Student: Which surface of the target, a helix-turn-helix domain protein, does this nanobody cover?

Tutor: The site in question spans two helical stretches and the loops that follow them. Everything we discuss, structures and outcomes alike, is computed rather than measured.

Student: Here is the target: MAMGVHPLNKDKFYKAMNLYISGQVSQVKAAKIAGCSKPTFLKYANKIYGGEELPDNLWGKKND

And here is the starting nanobody: QVQLVESGGGLVQAGGSLRLSCAASGSISSYLLTGWYRQAPGKQRELVAAINRDGTIKYADSVKGRFTLSRDNAKNTVYLQMNSLKPEDTAVYYCNVYSRPRYWGQGTQVTVSS

Here is the predicted structure of the unmutated complex.
């Protein structure tokens, strides 16, 4: 499983989130699609549902 | 920039109904989540109901079976039908869209008297 040492990929994360919110994938599958651990995925999923905005520093740099 | 205009709040007796509307200035179908949050005095803002891009709706447990969220993409509007209202539902209700960044409406007061 991907661990928190890697930046999250924005497109993969939101694809995973959309599938998870719609009930199409499990927590484990959503985390795998997002490229992170299940606890990390759930932390950010709970923030989104709770009305919080995710910080931009979660994503990897482009052209670094 | 997204502007959100809430309407439909007011004073209602317990057991009554209200319908909240939120009109968005942009294309509502493009947002990851769109929905309603509420905040009672001295409490944290909490989710009431949200609909994702695919049309799947999540409700807070405290409102399931009583509240219904719907979306009209042609009118860029979401609705919250609130039935069987309880005094505990008294709060300011905020419309919200999430697509980076998150946008909030001004809020509309709902007061449920016993």
């Amino acid at each position: 499983m991907a661990m928190g040492v890697h930046p999250l990929n924005k497109d993969k994360f939101y694809k995973a989130m959309n599938l998870y919110i719609s009930g199409q994938v499990s927590q484990v599958k959503a985390a795998k699609i997002a490229g992170c651990s299940k606890p990390t995925f759930l932390k950010y999923a709970n923030k989104i549902y709770g009305g919080e905005e995710l910080p931009d520093n979660l994503w990897g740099k482009k052209n670094d | 920039q997204v502007q959100l205009v809430e309407s439909g709040g007011g004073l209602v007796q317990a057991g009554g109904s209200l319908r909240l509307s939120c009109a968005a200035s942009g294309s509502i179908s493009s947002y990851l989540l769109t929905g309603w949050y509420r905040q009672a005095p001295g409490k944290q803002r909490e989710l009431v109901a949200a609909i994702n891009r695919d049309g799947t709706i999540k409700y807070a447990d405290s409102v399931k079976g009583r509240f219904t969220l719907s979306r009209d993409n042609a009118k860029n509007t979401v609705y919250l039908q609130m039935n069987s209202l309880k005094p505990e539902d008294t709060a300011v209700y905020y419309c919200n869209v999430y697509s980076r960044p998150r946008y909030w409406g001004q809020g509309t007061q709902v007061t449920v008297s016993s």

Numbering runs sequentially along each chain, with no antibody scheme. We compare each mutant with the working design, the best so far. Does changing the binder's L to D at position 32 in CDR1, with D to N at position 54 in CDR2, reduce affinity?

Tutor: No, predicted affinity seems steady. The starting design has no reliable pose. In the mutant, D32 hydrogen-bonds to the target's N18, and N54 to the backbone of the target's S22. These polar contacts bring no clear gain, so we keep the start.

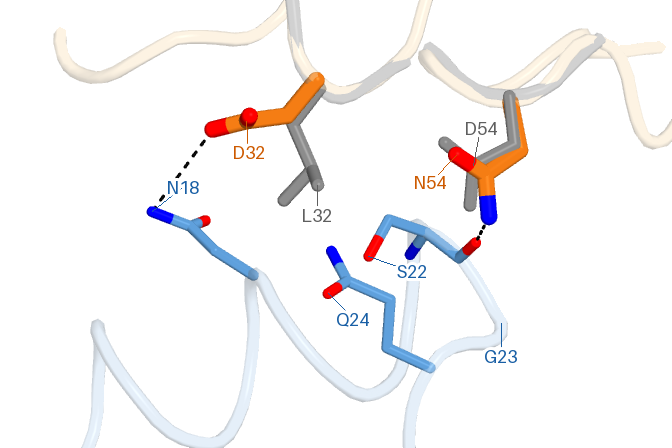
L to D at position 32 and D to N at position 54 near the target's N18 and S22, with the old binder overlaid on the new pose, old side chains gray, new ones orange and target residues blue. Only one of the repeated predictions is pictured each time, with dashes for its possible hydrogen bonds; the text goes by what most predictions agree on, which may be fewer bonds.

Student: Is binding improved by L to F at position 32 with P to A at position 101, in CDR3?

Tutor: No, modelled binding is on a par. One mutation enlarges a hydrophobic side chain and the other frees the loop's backbone, but the binder still finds no definite placement. Neither is kept.

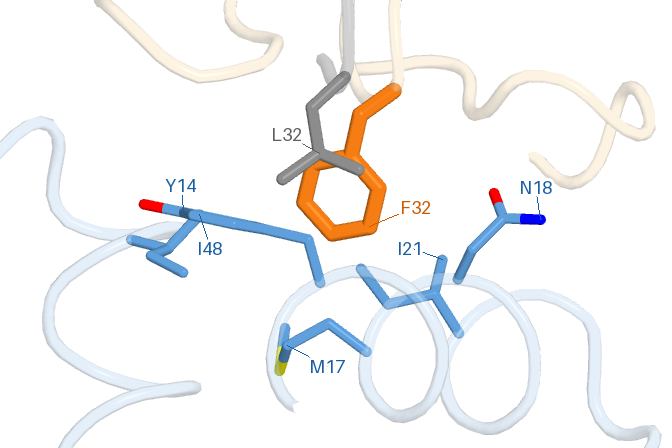
L to F at position 32, with the target's Y14, M17, N18, I21 and I48.

Student: How would you classify the effect of L to Y at position 33, in CDR1, with R to Y at position 102, in CDR3?

Tutor: Predicted binding decreases. The mutant gains two aromatic rings and loses a positive charge, but with both poses uncertain, contacts cannot explain the decline.

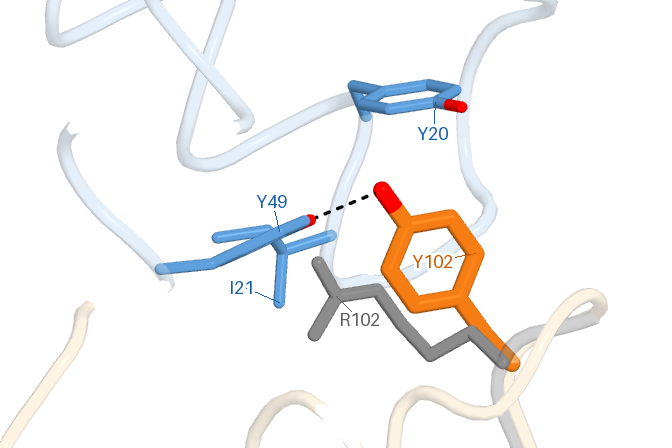
R to Y at position 102 near the target's Y20, I21 and Y49, with the old binder overlaid on the new pose.

Student: Does T to N at position 56, in CDR2, improve affinity?

Tutor: No, expected affinity is steady. Trading one small polar side chain for another leaves the pose unresolved, and the start remains the working design.

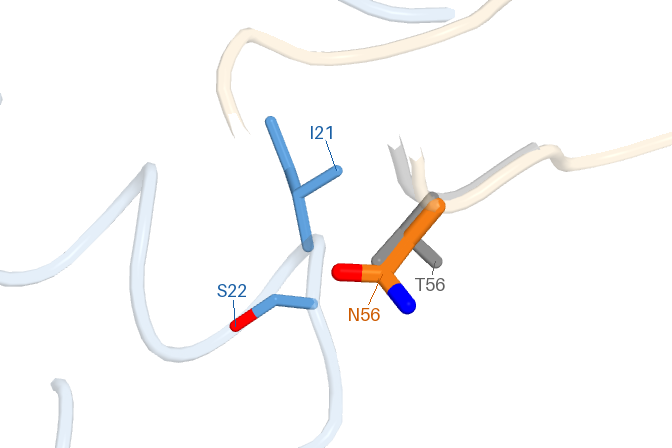
T to N at position 56, with the target's I21 and S22.

Student: Does D to V at position 54 weaken binding?

Tutor: No, predicted affinity seems to increase. The binder now has a credible pose, with V54 resting against the target's S22. Aspartate is costly to strip of water, so valine probably fits more easily against this uncharged helix end. The mutant becomes the working design.

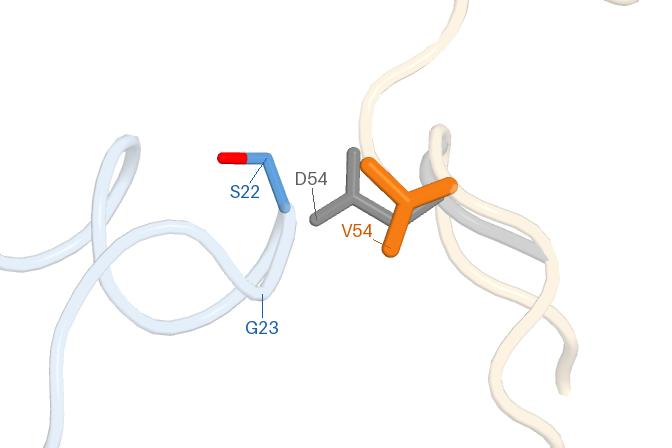
D to V at position 54 near the target's S22 and G23, with the old binder overlaid on the new pose.

Student: Compared with that, does Y to Q at position 98, in CDR3, bind better?

Tutor: No, computed binding declines. The binder's Y98 lies against the target's I48, and with glutamine the pose becomes uncertain. A flexible amide is presumably a poor substitute for a broad ring on that hydrophobic side chain. Y98 stays.

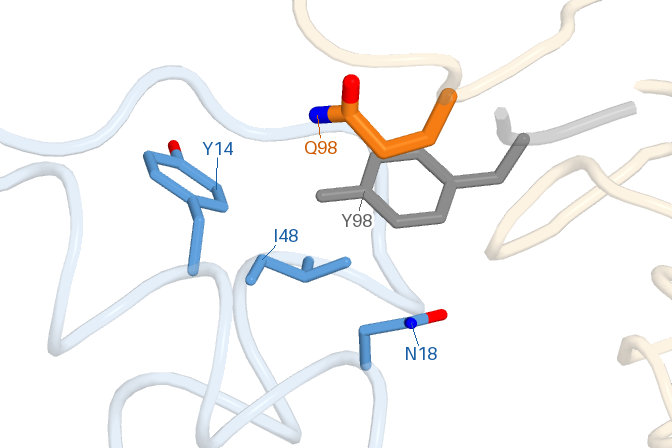
Y to Q at position 98, with the target's Y14, N18 and I48.

Student: With R to K at position 102, is binding increased, decreased or unchanged?

Tutor: Sharply decreased, in the prediction. The binder's R102 hydrogen-bonds to the backbone of the target's I48 and leans on its G51, while the lysine mutant has no dependable pose. Positive charge alone is apparently not enough, though the contacts don't explain so large a fall. We keep arginine.

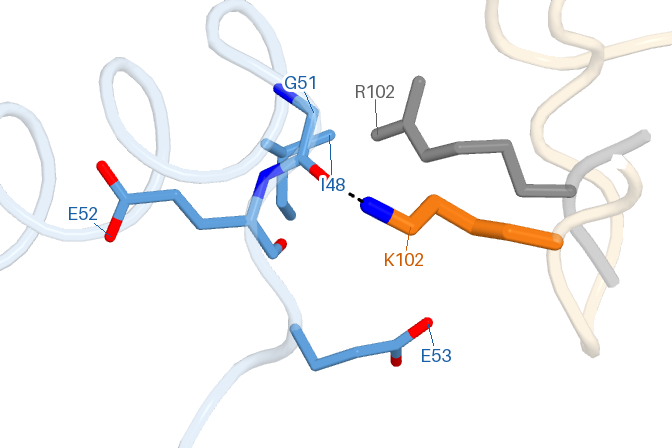
R to K at position 102, with the target's I48, G51, E52 and E53.

Student: Is affinity any higher with N to S at position 52, in CDR2?

Tutor: Yes, modelled affinity improves. The binder's N52 touches the target's I21 and hydrogen-bonds to its backbone, whereas serine keeps only the packing. Meanwhile, the binder's L32 gains contact with the target's M17, I21 and I48. The smaller side chain may let CDR1 settle onto that hydrophobic patch. S52 is carried forward.

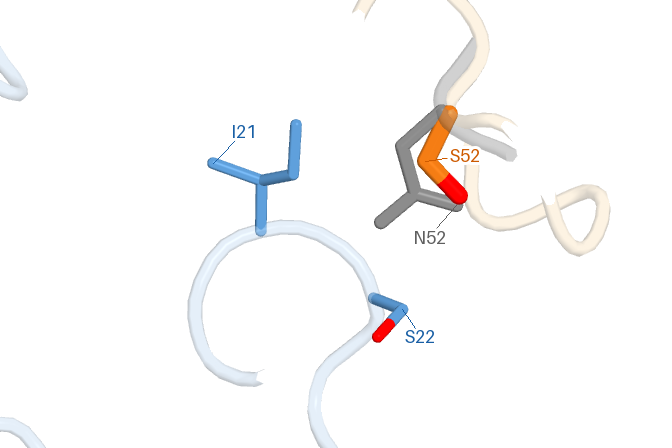
N to S at position 52 near the target's I21 and S22, with the old binder overlaid on the new pose.

Student: Does S to N at position 52, together with R to S at position 102, reduce affinity?

Tutor: Yes, predicted affinity seems to fall steeply. In the working design, S52 touches the target's I21, and R102 bonds to the backbone of the target's I48 and E52. The mutant has no trustworthy pose. It undoes the last gain, and serine may also be too short to cover the target's loop. We drop both mutations.

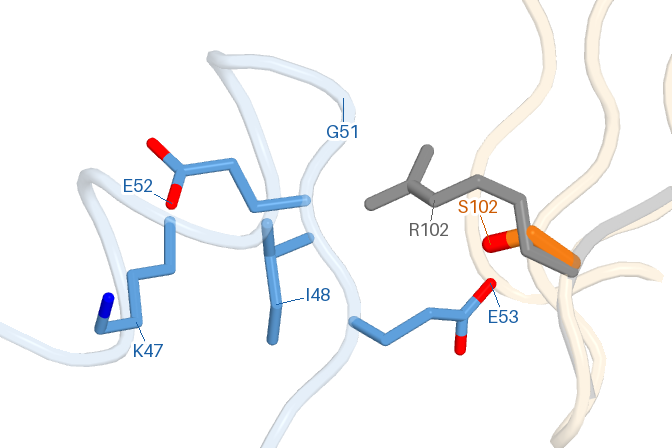
R to S at position 102 near the target's I48, G51, E52 and E53, with the mutant overlaid on the earlier design's pose.

Student: Against the working design, does R to L at position 102 improve binding?

Tutor: No, expected binding is on a par. Leucine gives up arginine's hydrogen bonds but lies along the target's G51, E52 and E53, and its own backbone bonds to E53. Close fit against this loop can evidently stand in for a charged, polar side chain. With no gain, R102 stays.

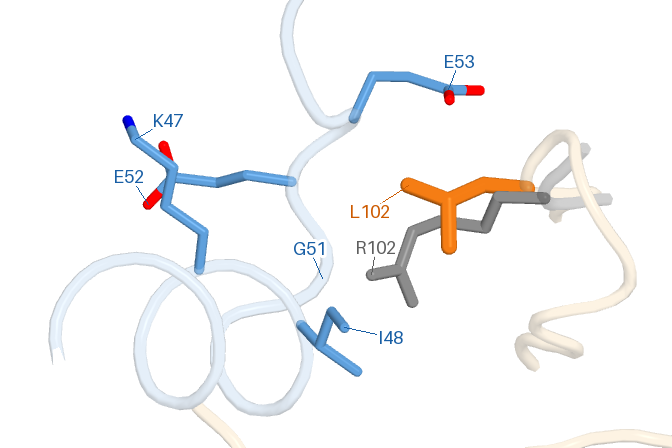
R to L at position 102, with the target's I48, G51, E52 and E53.

Student: How do you classify R to Y at position 53, in CDR2, with Y to F at position 98?

Tutor: As a large decrease in predicted binding. The working design's R53 hydrogen-bonds to the target's N18, while its Y98 bonds to the target's Y14 and packs against Y14 and I48. The mutant cannot be placed with confidence. Phenylalanine lacks the bonding hydroxyl, and a ring at 53 may crowd the helix, so either could be responsible. Neither is kept.

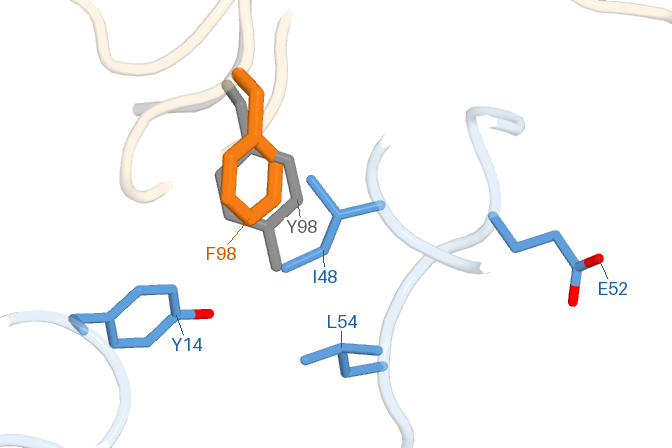
Y to F at position 98, with the target's Y14, I48, E52 and L54.

Student: Does R to S at position 53 improve affinity?

Tutor: Yes, computed affinity improves. Serine hydrogen-bonds to the target's N18 just as arginine does, so the contacts alone don't account for the gain. Perhaps it makes that bond without the cost of fixing a long, charged side chain in place. S53 joins the working design.

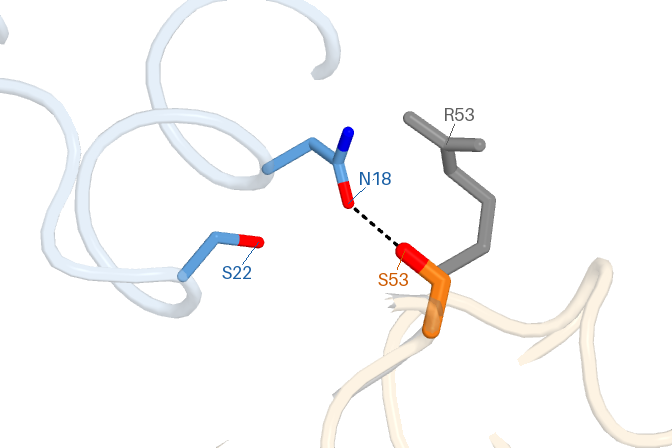
R to S at position 53, with the target's N18 and S22.

Student: Do P to S at position 101 and R to N at position 102 together lower affinity?

Tutor: No, predicted affinity seems to rise. The binder's P101 makes no consistent contact, but S101 hydrogen-bonds to the target's E53. N102 trades the bond to the target's I48 backbone for one to G51, keeps the bond to E52, and engages E53 through both side chain and backbone. The binder's R100 also gains a backbone bond to the target's Y14, although L32 loses touch with that ring. CDR3 seems to match the loop's polar groups better. We carry both forward, without knowing which matters more.

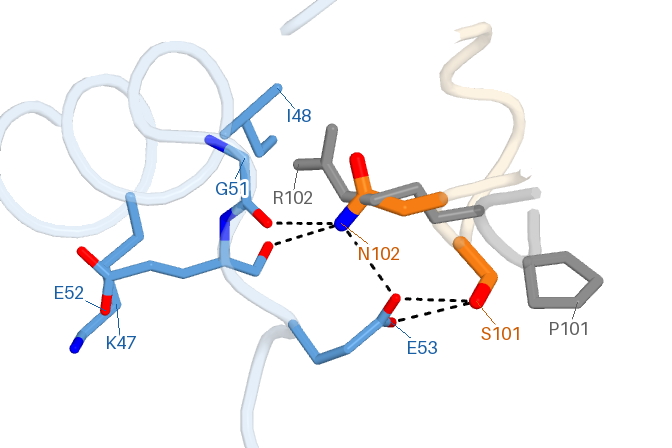
R to N at position 102 and P to S at position 101, with the target's I48, G51, E52 and E53.

Student: Does the version with T to V at position 56 and S to R at position 101 bind better than the working design?

Tutor: Yes, modelled binding improves. Valine gives up threonine's hydrogen bond to the backbone of the target's S22 but still sits against that residue. R101 only grazes the target's E53, to which serine was bonded. Nonpolar packing or a loose attraction to the acidic loop might outweigh the lost bonds, but the contacts don't settle it. Both mutations are kept.

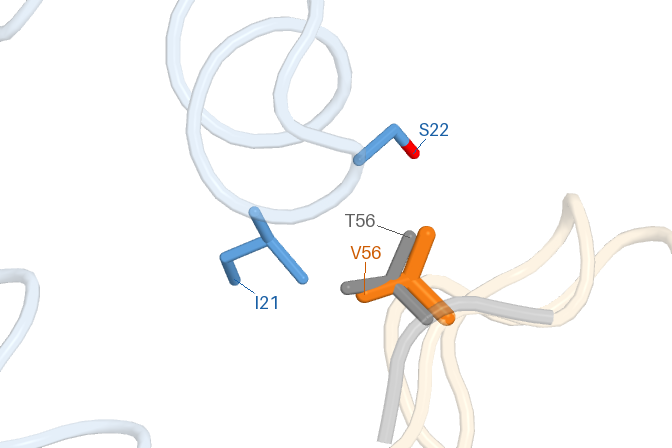
T to V at position 56, with the target's I21 and S22.

Student: Is binding increased, decreased or unchanged by L to Q at position 33 with N to S at position 102?

Tutor: Greatly decreased, according to the prediction. The binder's L33 packs against the target's I21 and Y49, and N102 bonds along the target's G51 to E53. The mutant has no convincing pose. Glutamine puts a polar group on a hydrophobic surface, and serine shortens the reach to the loop. Either could do the damage, and the working design stands.

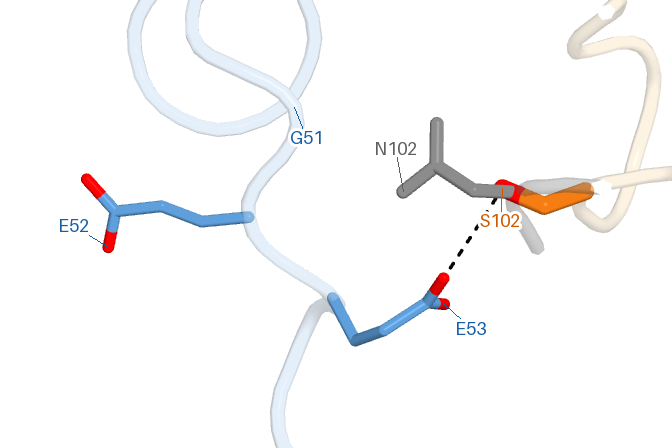
N to S at position 102, with the target's G51, E52 and E53.

Student: Would N to H at position 102 improve affinity?

Tutor: No, expected affinity is steady. Histidine bonds to the backbone of the target's I48 and E52, loses asparagine's bond to G51 and its side-chain bond to E53, and packs against all four residues. The binder's L32 loses contact with I48. The gains and losses appear to cancel, so N102 stays.

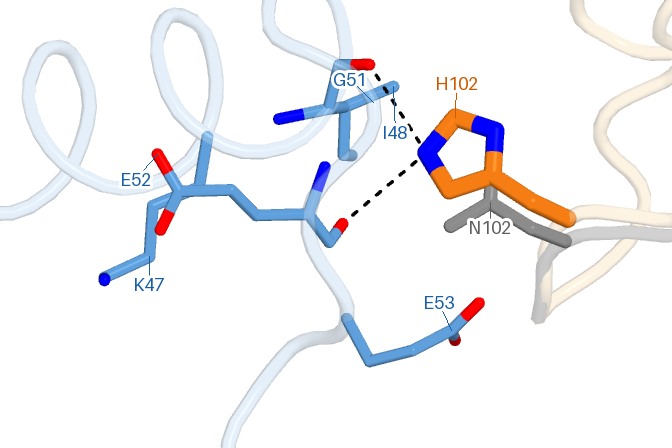
N to H at position 102, with the target's I48, G51, E52 and E53.

Student: Does L to D at position 32, with S to N at position 53, reduce affinity?

Tutor: Yes, predicted affinity seems to drop a long way. The binder's L32 covers the target's M17, N18, I21 and I48, whereas aspartate reaches only N18, with a hydrogen bond. N53 loses serine's bond to N18 and merely brushes N18 and S22. The binder's Y98 also lets go of the target's Y14, and framework residue Y37 loses its bond to the I48 backbone. Uncovering the hydrophobic patch is a plausible cause, but the two mutations are not separated. The earlier D32 mutant may have held level because the start had no settled interface to lose. We keep neither.

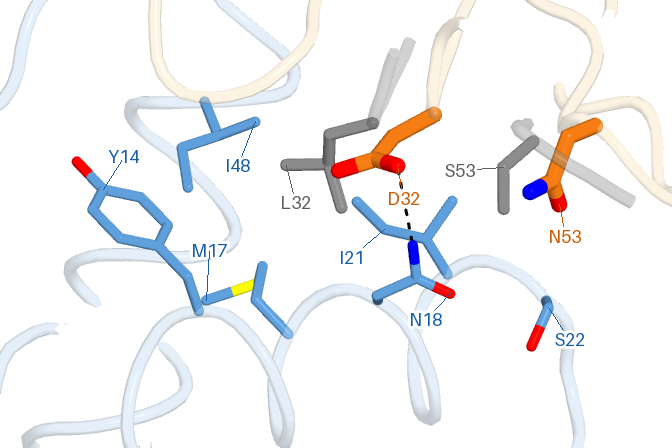
L to D at position 32 and S to N at position 53, with the target's Y14, M17, N18, I21, S22 and I48.

Student: Which design is best overall?

Tutor: The working design carrying S52, S53, V54, V56, R101 and N102. It has a confident modelled interface and is predicted to bind far better than the start.

Its sequence is: QVQLVESGGGLVQAGGSLRLSCAASGSISSYLLTGWYRQAPGKQRELVAAISSVGVIKYADSVKGRFTLSRDNAKNTVYLQMNSLKPEDTAVYYCNVYSRRNYWGQGTQVTVSS

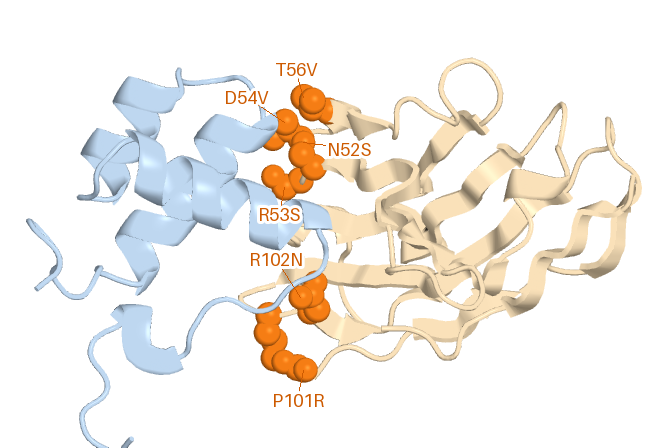
The whole final complex, with the target pale blue, the binder pale orange and side chains that differ from the start as orange spheres.

Student: So what does this target want from a binder?

Tutor: The predictions favor hydrophobic cover in the middle of the site. The binder's L32 and L33 lie over the target's M17, I21, I48 and Y49, and a tyrosine at binder position 98 packs against the target's Y14 and I48 while bonding to Y14. In CDR2 they favor small side chains: serine at 52, serine at 53 to bond with the target's N18, and valine at 54 against the target's S22. V56 sits there too, though its benefit is not isolated.

Binder position 102 needs a side chain that fits along the target's G51 to E53. Asparagine and histidine do comparably, as do arginine and leucine in an earlier design. Other contacts are modelled but untested by mutation: the binder's R100 forms a salt bridge with the target's D11 despite lying near the like-charged K10, and the binder's Y37, K58 and W104 line the target's Y49 to G51.

The predictions argue against glutamine at binder position 98, lysine at 102, and going back to N52, R53 or D54. They also caution against D32, Q33 or Y33, Y53 or N53, F98, and S102 or Y102, though those lose ground only in paired mutations.